The binder covers a patch on an RNA-binding domain-containing protein from Methanohalophilus, where helices and adjoining loops present a mixture of charged, polar and nonpolar side chains. It is a 77-residue minibinder that lays two helices across this surface. All structures and effects on binding described here come from computation, and none has been measured.

Target sequence: MVTVEVWAELFPTEDMEKVKKAIGNVLTIDLEILDDNIRGEGKLDSLLKLHKMLRKEKILDSARIPMSANLEDNKTSFTFRLNKQAAYAGKASFPADAGVLGTIHVRVIDDSKAKLEEVIDWLAPPTEEGNPLFENPMPQN

Starting binder sequence: MKVSEEEYEERKKELIKAIENHYKSFSDFVNELLEEVEENELSEEEFEEIIRYQLASLDLFLSNVKAAIKLFIKEVS

Predicted starting complex, target first:
């Protein structure tokens, strides 16, 4: 069964409720607030907001690159980062590095690399001239 | 009881660093949005959405700077 984990650094100099809202704008997931981070765990449907955002913003290529690169390093999960500032604004943005306030970290976990590839293909299919080559339904367990 | 001069200076350094970090995060996103405007031919609706993203980002920046200042005041008082 596919599991989705999220966490983000929470600095005491940040507005906690707005960091929480930033995560809620990009994922549908119940969040636990800890001393120095916010985290949550959910199922594949936690990513439905993100799936819609990637198409609205026309950034499927930008999303696919980091998702695919991290899968080649780990057969049981792939990871990606989302910009906190952008997420608060309701925009998905995939930063190259952590930045000075950290990022929203997302991890998608399954024992099957093939299932994880299916999830990546669902979220961010390959494109030609900005158009997805295919559109699959959300993967089933 | 008042905090030591050493503790006050440390809290001051942390506040300054926090404001610098919040501005860095804010300005990086501003630059990303400006690049999107410059590199694309946006419809009126798409451009207006970029402006709305900027309003939201400014709101977050303000809230974070306020949180940093409130933390400093709490820690030195």
């Amino acid at each position: 069964m596919v599991t989705v984990e999220v966490w983000a650094e929470l600095f005491p100099t940040e507005d906690m409720e707005k960091v929480k809202k930033a995560i809620g704008n990009v994922l549908t997931i119940d969040l636990e607030i800890l001393d120095d981070n916010i985290r949550g765990e959910g199922k594949l449907d936690s990513l439905l907001k993100l799936h819609k955002m990637l198409r609205k913003e026309k950034i499927l290529d930008s999303a696919r690159i980091p998702m695919s690169a991290n899968l080649e390093d780990n057969k049981t999960s792939f990871t990606f980062r989302l910009n906190k500032q952008a997420a608060y604004a309701g925009k998905a943005s995939f930063p190259a590095d952590a930045g000075v306030l950290g990022t929203i970290h997302v991890r998608v976990i399954d024992d099957s690399k093939a299932k994880l590839e299916e999830v990546i293909d669902w979220l961010a299919p390959p494109t030609e001239e900005g158009n997805p080559l295919f559109e699959n339904p959300m993967p089933q367990n | 009881m008042k905090v030591s001069e050493e503790e006050y200076e440390e809290r001051k350094k942390e506040l300054i660093k926090a404001i610098e970090n919040h501005y860095k995060s804010f300005s990086d996103f501003v630059n990303e949005l400006l690049e999107e405007v410059e590199e694309n031919e946006l419809s009126e609706e798409e451009f207006e959405e970029i402006i709305r993203y900027q309003l939201a980002s400014l709101d977050l920046f303000l809230s974070n700077v306020k949180a940093a200042i409130k933390l400093f005041i709490k820690e030195v008082s």

Each trial makes several replacements in the reference, the best design so far, which at first is the starting binder. Replaced residues always belong to the binder, and their partners across the interface are marked as the target's.

## Trial 1: Three serines and an asparagine

Tryptophan in place of both Ser25 and Ser63, glutamine in place of Ser57 and leucine in place of Asn64 are predicted to diminish binding greatly. The variant cannot be placed reliably on the target. In the reference, Ser57, Ser63 and Asn64 hydrogen-bond to target Gln85, Lys18 and Asp15, respectively, while Ser25 rests against target Leu101. Added bulk may crowd these close approaches, and leucine has no polar group to offer the Asp15 backbone.

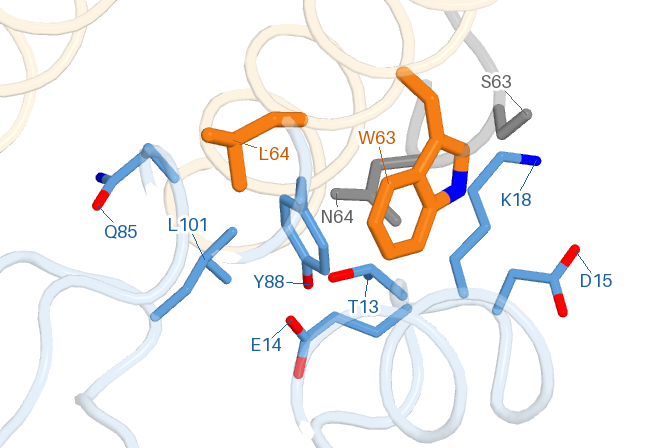
Tryptophan in place of Ser63 and leucine in place of Asn64 near target Glu14, Asp15 and Lys18, with old side chains gray, new ones orange and target residues blue. These views use one predicted model apiece and draw its polar contacts as dashes; only those that persist from model to model count as bonds in the text.

## Trial 2: Redistributing charge

With aspartate in place of both Asn21 and Ser57, arginine in place of Glu32 and glutamine in place of Glu36, predicted binding is far weaker. No dependable arrangement of the complex emerges. Both glutamates form salt bridges with target Lys91 in the reference, so reversing one charge and neutralizing the other plausibly removes that attraction.

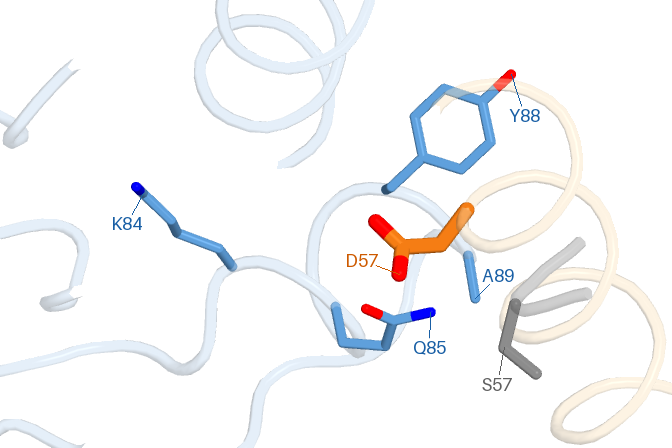
Aspartate in place of Ser57, overlaid on the reference pose near target Lys84, Gln85, Tyr88 and Ala89.

## Trial 3: Along the second helix

Phenylalanine in place of both Glu48 and Leu62, alanine in place of Tyr53 and lysine in place of Leu71 make the modelled interface deteriorate sharply. Alanine only grazes target Ala89 and Lys91, which the tyrosine covered, and neither phenylalanine finds a lasting partner. Lys71 still meets target Pro12, but the binder's Lys24, Ser25 and Asp59 lose packing. The damage appears to be spread across the interface.

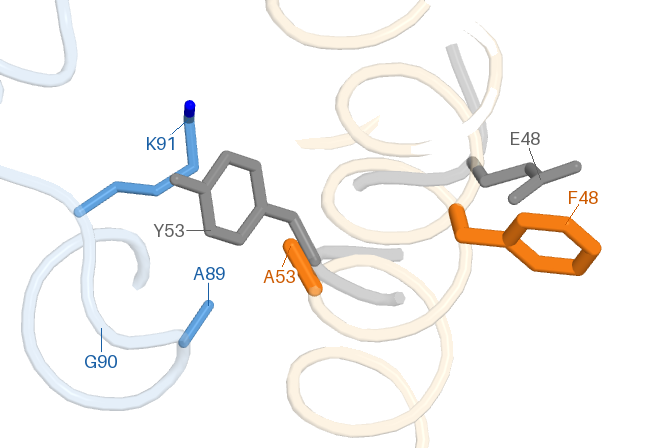
Alanine in place of Tyr53 and phenylalanine in place of Glu48, with target Ala89, Gly90 and Lys91.

## Trial 4: Two glutamates and a leucine

Arginine in place of Glu32, tyrosine in place of Glu36 and alanine in place of Leu60 are predicted to destabilize the complex severely. The binder's position becomes uncertain. Both acidic partners of target Lys91 are again gone, and alanine is probably too short to fill the space that Leu60 occupies among target Lys18, Gln85 and Tyr88.

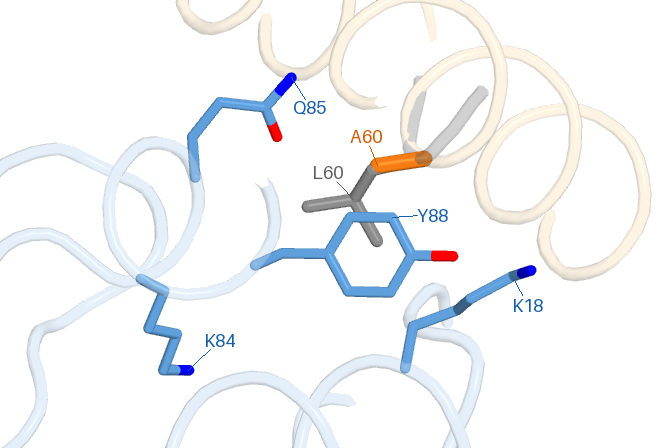
Alanine in place of Leu60, with target Lys18, Lys84, Gln85 and Tyr88.

## Trial 5: Nonpolar residues of the first helix

Predicted binding is much weaker with asparagine in place of both Phe26 and Phe29 and tryptophan in place of Leu33. Phe29 spans target Gln85, Ala86, Ala89 and Lys91, whereas Asn29 reaches only Gln85. Trp33 gives up the leucine's contact with target Lys91. Asn26 gains a hydrogen bond to target Gln85, apparently too little return for the lost nonpolar surface.

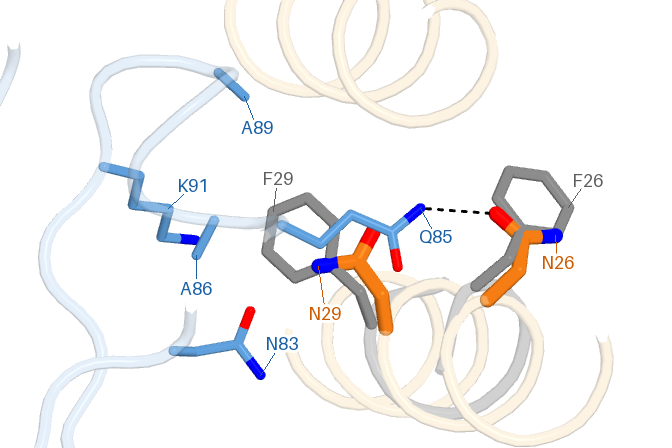
Asparagine in place of Phe29 and Phe26, with target Gln85, Ala86, Ala89 and Lys91.

## Trial 6: Facing the target's lysines

The replacements are glutamine in place of Leu33, tryptophan in place of Tyr53, valine in place of Asp59 and asparagine in place of Ser63. The modelled interface deteriorates drastically, leaving no trustworthy binding geometry. Valine can make neither Asp59's salt bridge to target Lys18 nor its hydrogen bond to target Tyr88. That is one likely cost, although the changes at 33 and 53, both beside target Lys91, may contribute.

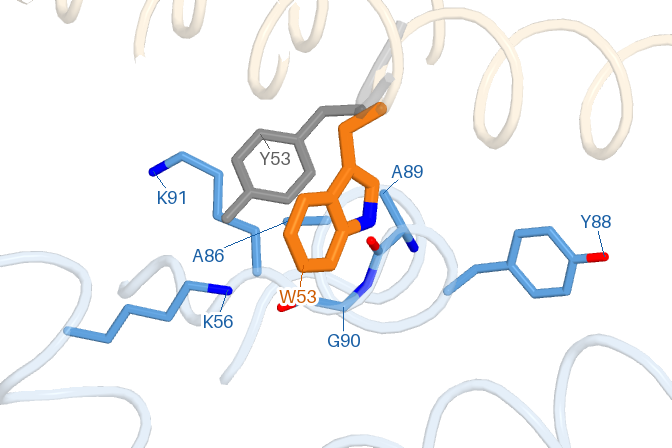
Tryptophan in place of Tyr53, overlaid on the reference pose near target Tyr88, Ala89, Gly90 and Lys91.

## Trial 7: Exchanging rings

Tyrosine in place of His22, tryptophan in place of Phe26, isoleucine in place of Phe29 and serine in place of Leu71 are predicted to diminish binding heavily. The variant has no well-defined placement. In the reference, His22 hydrogen-bonds to the backbone of target Thr13 and Leu71 leans on target Pro12. Both contacts are put at risk, and branched isoleucine may be a poor substitute for the broad face of Phe29.

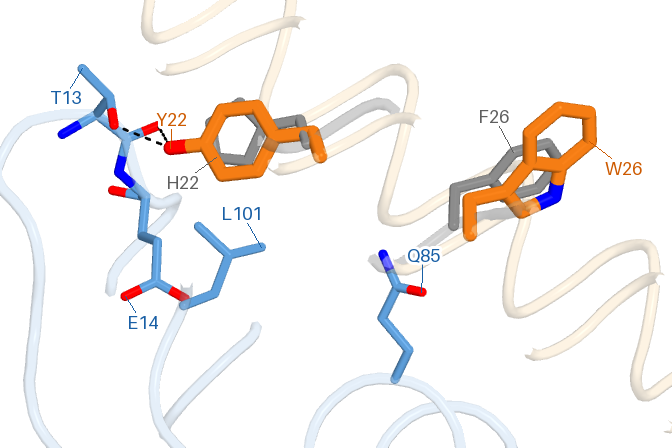
Tyrosine in place of His22 and tryptophan in place of Phe26, with target Thr13, Glu14, Gln85 and Leu101.

## Trial 8: Methionines and a pair of charges

With methionine in place of both Asn21 and Leu71, aspartate in place of Ser57 and lysine in place of Leu60, the modelled interface deteriorates severely. Its new contacts cannot be established. In the reference arrangement, Lys60 would bring a positive charge next to target Lys18, and Asp57 a negative one against target Gln85. Repulsion and the cost of burying charge are both plausible explanations.

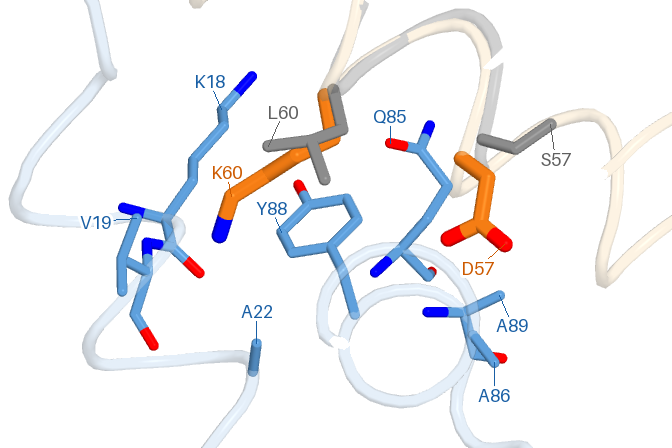
Lysine in place of Leu60 and aspartate in place of Ser57, overlaid on the reference pose near target Lys18, Val19, Gln85 and Tyr88.

## Trial 9: Positions 24, 29 and 63

Arginine in place of Lys24, isoleucine in place of Phe29 and proline in place of Ser63 are predicted to destabilize the complex greatly. The binder fails to settle convincingly. Arginine is a mild change beside target Val100, but the Phe29 ring is again missing. Proline also lacks the hydroxyl that bonds to target Lys18 and tends to kink a helix.

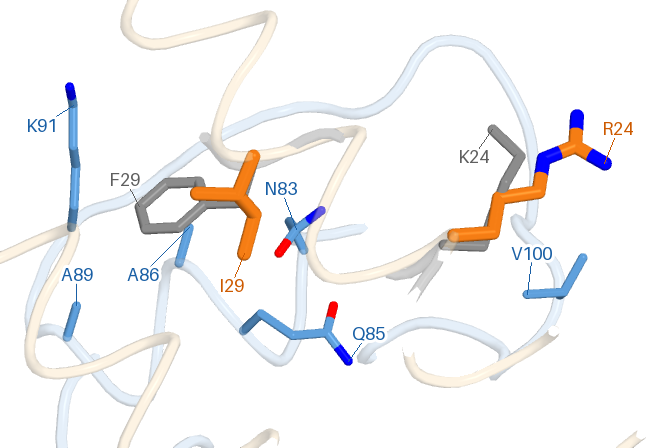
Isoleucine in place of Phe29 and arginine in place of Lys24, with target Gln85, Ala86, Ala89, Lys91 and Val100.

## Trial 10: An arginine and two leucines

Asparagine in place of Arg52, phenylalanine in place of Leu60 and tyrosine in place of Leu71 are predicted to boost binding. Phe60 retains the leucine's contacts with target Lys18, Gln85 and Tyr88 and extends to target Val19 and Lys84, suggesting that a ring fills this hollow more completely. Tyr71 still lies against target Pro12, and position 52 has no persistent partner before or after.

Elsewhere, the binder's Asn21 gains target Leu101 and Ala67 gains target Asp15, while His22, Lys24 and Ser25 lose some packing. Position 60 offers the clearest explanation, though it is not tested alone. All three replacements enter the reference.

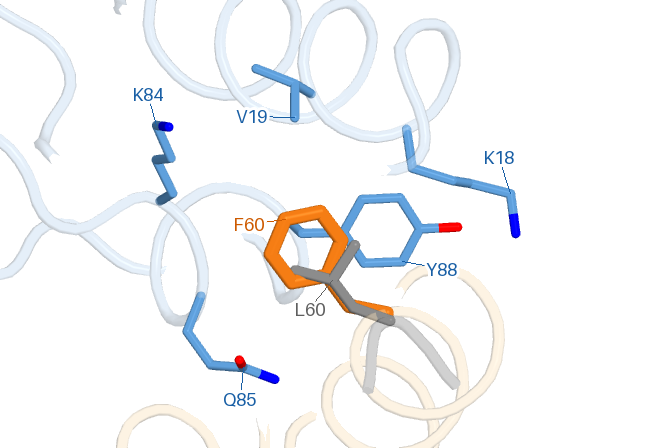
Phenylalanine in place of Leu60, with target Lys18, Val19, Lys84, Gln85 and Tyr88.

## Trial 11: Positions 32, 36 and 57

Lysine in place of Glu32, proline in place of Glu36 and arginine in place of Ser57 leave predicted binding far weaker. The salt bridge from position 36 to target Lys91 disappears. Arg57 hydrogen-bonds to and lies along target Gln85, yet the binder's Phe29 loses hold of target Gln85, Ala89 and Lys91. The long arginine or the proline may be disturbing how the first helix sits.

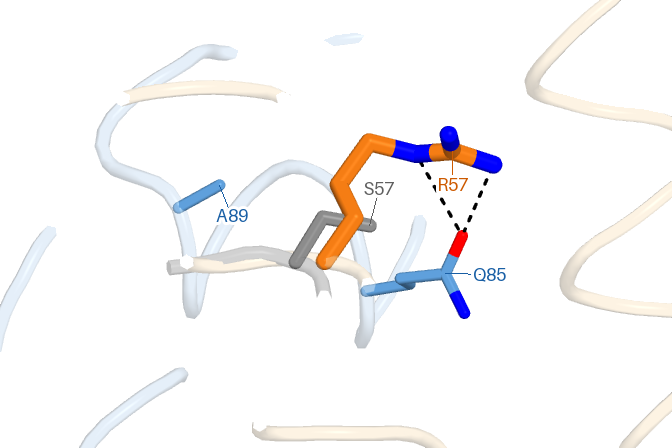
Arginine in place of Ser57, with target Gln85 and Ala89.

## Trial 12: Conservative exchanges

Isoleucine in place of Leu33, glutamate in place of Asp59 and threonine in place of Ser63 are predicted to diminish binding. Packing is largely preserved, and Glu59 still hydrogen-bonds to target Tyr88. Target Lys18, however, loses both its salt bridge from position 59 and its hydrogen bond from position 63. Keeping the same charge seems insufficient when an extra methylene changes where it sits.

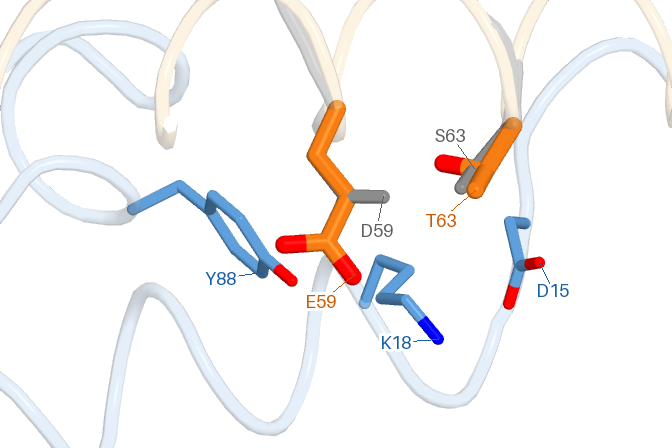
Glutamate in place of Asp59 and threonine in place of Ser63, with target Asp15, Lys18 and Tyr88.

## Trial 13: Two serines and two rings

With aspartate in place of Ser25, glutamine in place of Tyr53, tyrosine in place of Phe60 and glycine in place of Ser63, the modelled interface improves. Tyr60 keeps the ring's contacts except that with target Val19. The other three new residues only brush the target, and hydrogen bonds are lost from positions 25 and 57 to target Gln85 and from 63 to target Lys18.

The contacts do not explain the gain. They do suggest that Tyr53 and the Ser63 hydroxyl are dispensable in this setting. All four replacements are carried into the new reference.

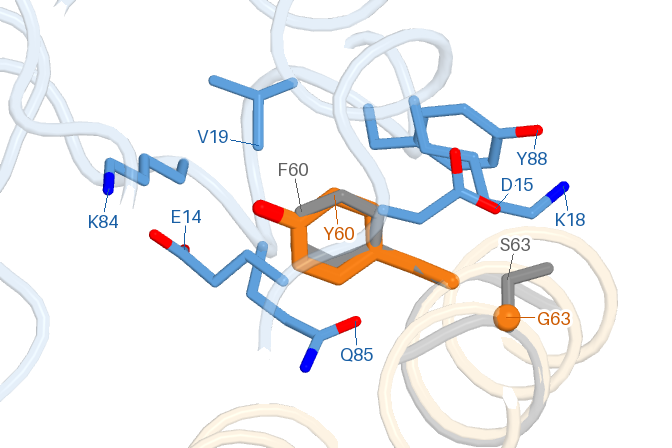
Tyrosine in place of Phe60 and glycine in place of Ser63, with target Asp15, Lys18, Val19, Lys84, Gln85 and Tyr88.

## Trial 14: Beside the target's acidic loop

Glutamine in place of Ala18, tyrosine in place of His22 and histidine in place of both Asn64 and Ala67 are predicted to destabilize the complex strongly. Gln18 sits more loosely on target Thr13 than the alanine did, but Tyr22 hydrogen-bonds to that residue, and both histidines contact target Glu14 and Asp15. New hydrogen bonds even reach target Gln85. These contacts leave the loss unexplained, though four larger side chains may crowd the loop.

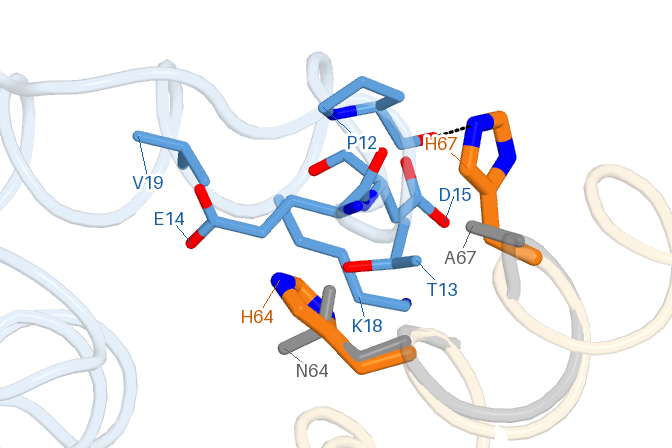
Histidine in place of Asn64 and Ala67, with target Pro12, Thr13, Glu14 and Asp15.

## Trial 15: Positions 25, 26 and 60

Predicted binding is much weaker with leucine in place of Asp25, tryptophan in place of Phe26 and arginine in place of Tyr60. The binder shifts, and none of the three new residues keeps a lasting contact. Tyr60 lay among target Lys18, Lys84, Gln85 and Tyr88, where the two lysines would plausibly repel arginine.

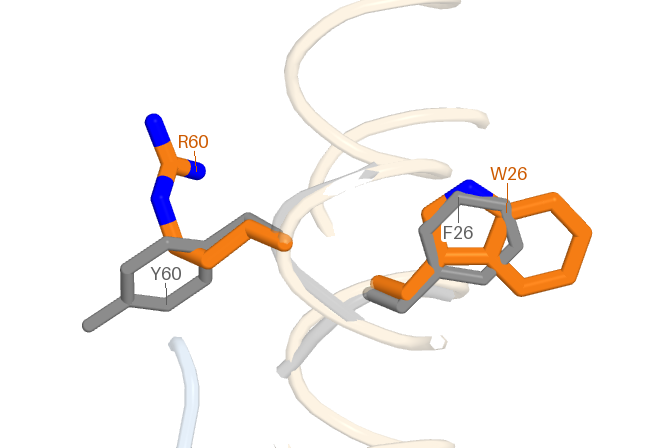
Arginine in place of Tyr60 and tryptophan in place of Phe26, with the reference binder overlaid on the variant's pose and no target residue drawn.

## Trial 16: Branched side chains

Glutamine in place of Asp25, valine in place of both Ala56 and Asn64, and threonine in place of Phe61 make the modelled interface deteriorate badly. No credible bound arrangement remains. Ala56 fits against target Tyr88 and Ala89, perhaps with no room to spare, and valine cannot reproduce Asn64's side-chain hydrogen bonding. Valine and threonine also favor helices less than alanine or phenylalanine does.

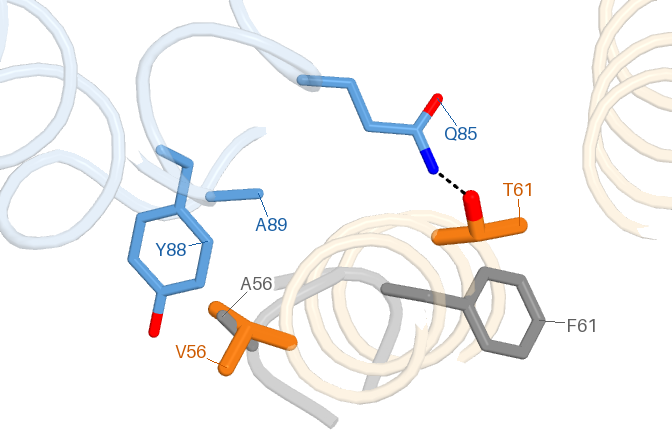
Valine in place of Ala56 and threonine in place of Phe61, with target Gln85, Tyr88 and Ala89.

## Trial 17: Leucines and aromatics

Phenylalanine in place of Leu34, alanine in place of Gln53 and leucine in place of both Tyr60 and Tyr71 are predicted to diminish binding. Leu60 no longer reaches target Lys84, and the binder's Ala67 loses target Asp15. Leu71 keeps target Pro12, Ala53 touches target Lys91, and position 34 stays off the interface. The result is consistent with a preference for a ring at 60, although 71 reverts at the same time.

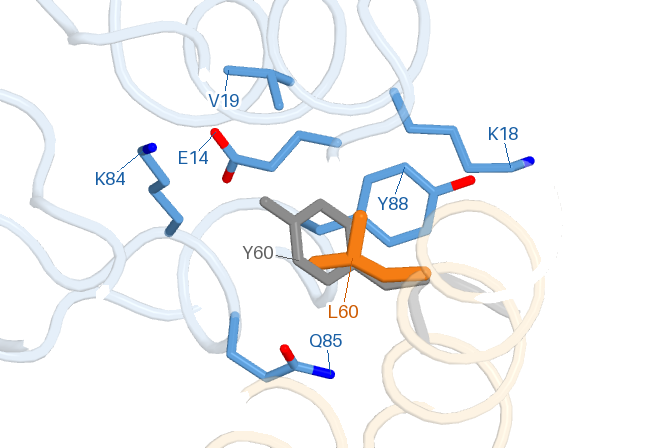
Leucine in place of Tyr60, with target Lys18, Val19, Lys84, Gln85 and Tyr88.

## Trial 18: Positions 26, 53, 57 and 67

Proline in place of Phe26, aspartate in place of Gln53, histidine in place of Ser57 and phenylalanine in place of Ala67 are predicted to destabilize the complex greatly. His57 extends to target Ala89 and Phe67 to target Thr13. Meanwhile, the binder's Ala18 loses Thr13, and Asn21 loses target Val100 and Leu101. The first helix seems to lift away, perhaps bent by proline or displaced by the added bulk.

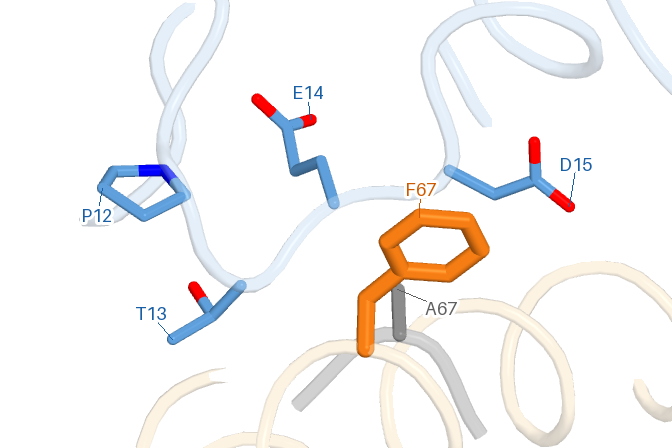
Phenylalanine in place of Ala67, with target Pro12, Thr13, Glu14 and Asp15.

## Trial 19: Positions 29, 60 and 67

With leucine in place of Phe29, arginine in place of Tyr60 and glutamate in place of Ala67, predicted binding is far weaker. The complex has no reliable geometry. Two broadly contacting rings are removed together, and each new charge would face its own kind: Arg60 near target Lys18 and Lys84, and Glu67 near target Glu14 and Asp15.

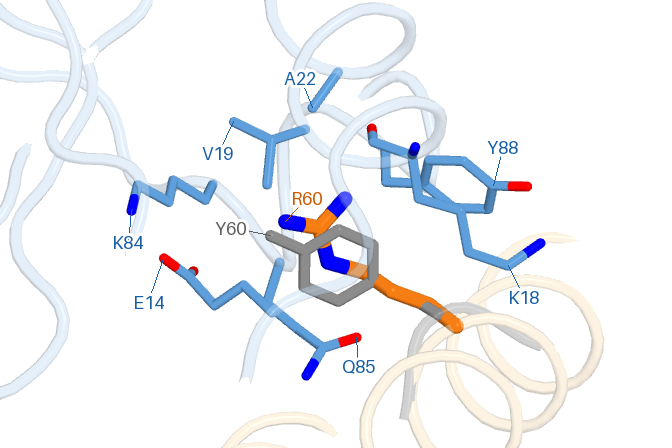
Arginine in place of Tyr60, overlaid on the reference pose near target Lys18, Val19, Lys84, Gln85 and Tyr88.

## What the target asks of a binder

The best design is the reference from trial 13, which has a confidently modelled interface and stronger predicted binding than the start. It carries Asp25, Asn52, Gln53, Tyr60, Gly63 and Tyr71.

Final binder sequence: MKVSEEEYEERKKELIKAIENHYKDFSDFVNELLEEVEENELSEEEFEEIINQQLASLDYFLGNVKAAIKYFIKEVS

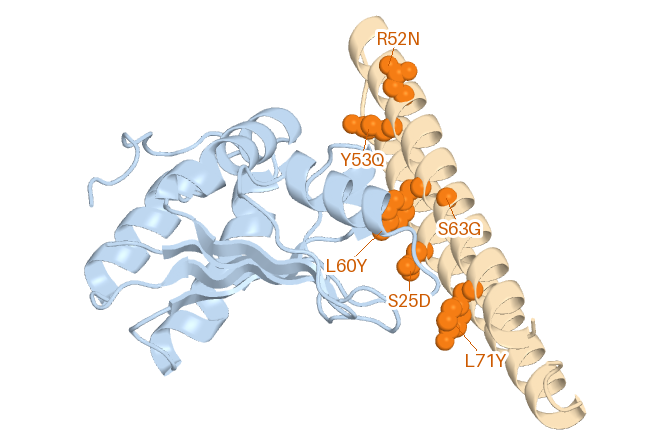
The whole final complex, with the target pale blue, the binder pale orange and side chains that differ from the start shown as orange spheres.

Because replacements always come in groups, individual preferences remain inferences. The predictions favor two aromatic anchors on the binder: phenylalanine at 29, over target Gln85, Ala86, Ala89 and Lys91, and tyrosine or phenylalanine at 60, among target Lys18, Lys84, Gln85 and Tyr88. Around them, they favor acids that meet the target's lysines, with Asp59 paired to Lys18, Glu36 to Lys91 and Glu49 to Lys56.

Along the target's loop from Pro12 to Asp15, the favored design keeps backbone hydrogen bonds from His22 and Asn64 and lays Tyr71 against the proline. Small side chains appear best at the binder's close approaches, positions 18, 56, 57, 63 and 67. The predictions argue against bulk at those sites, positive charge at 32 or 60, loss of either anchoring ring, and proline within the helices.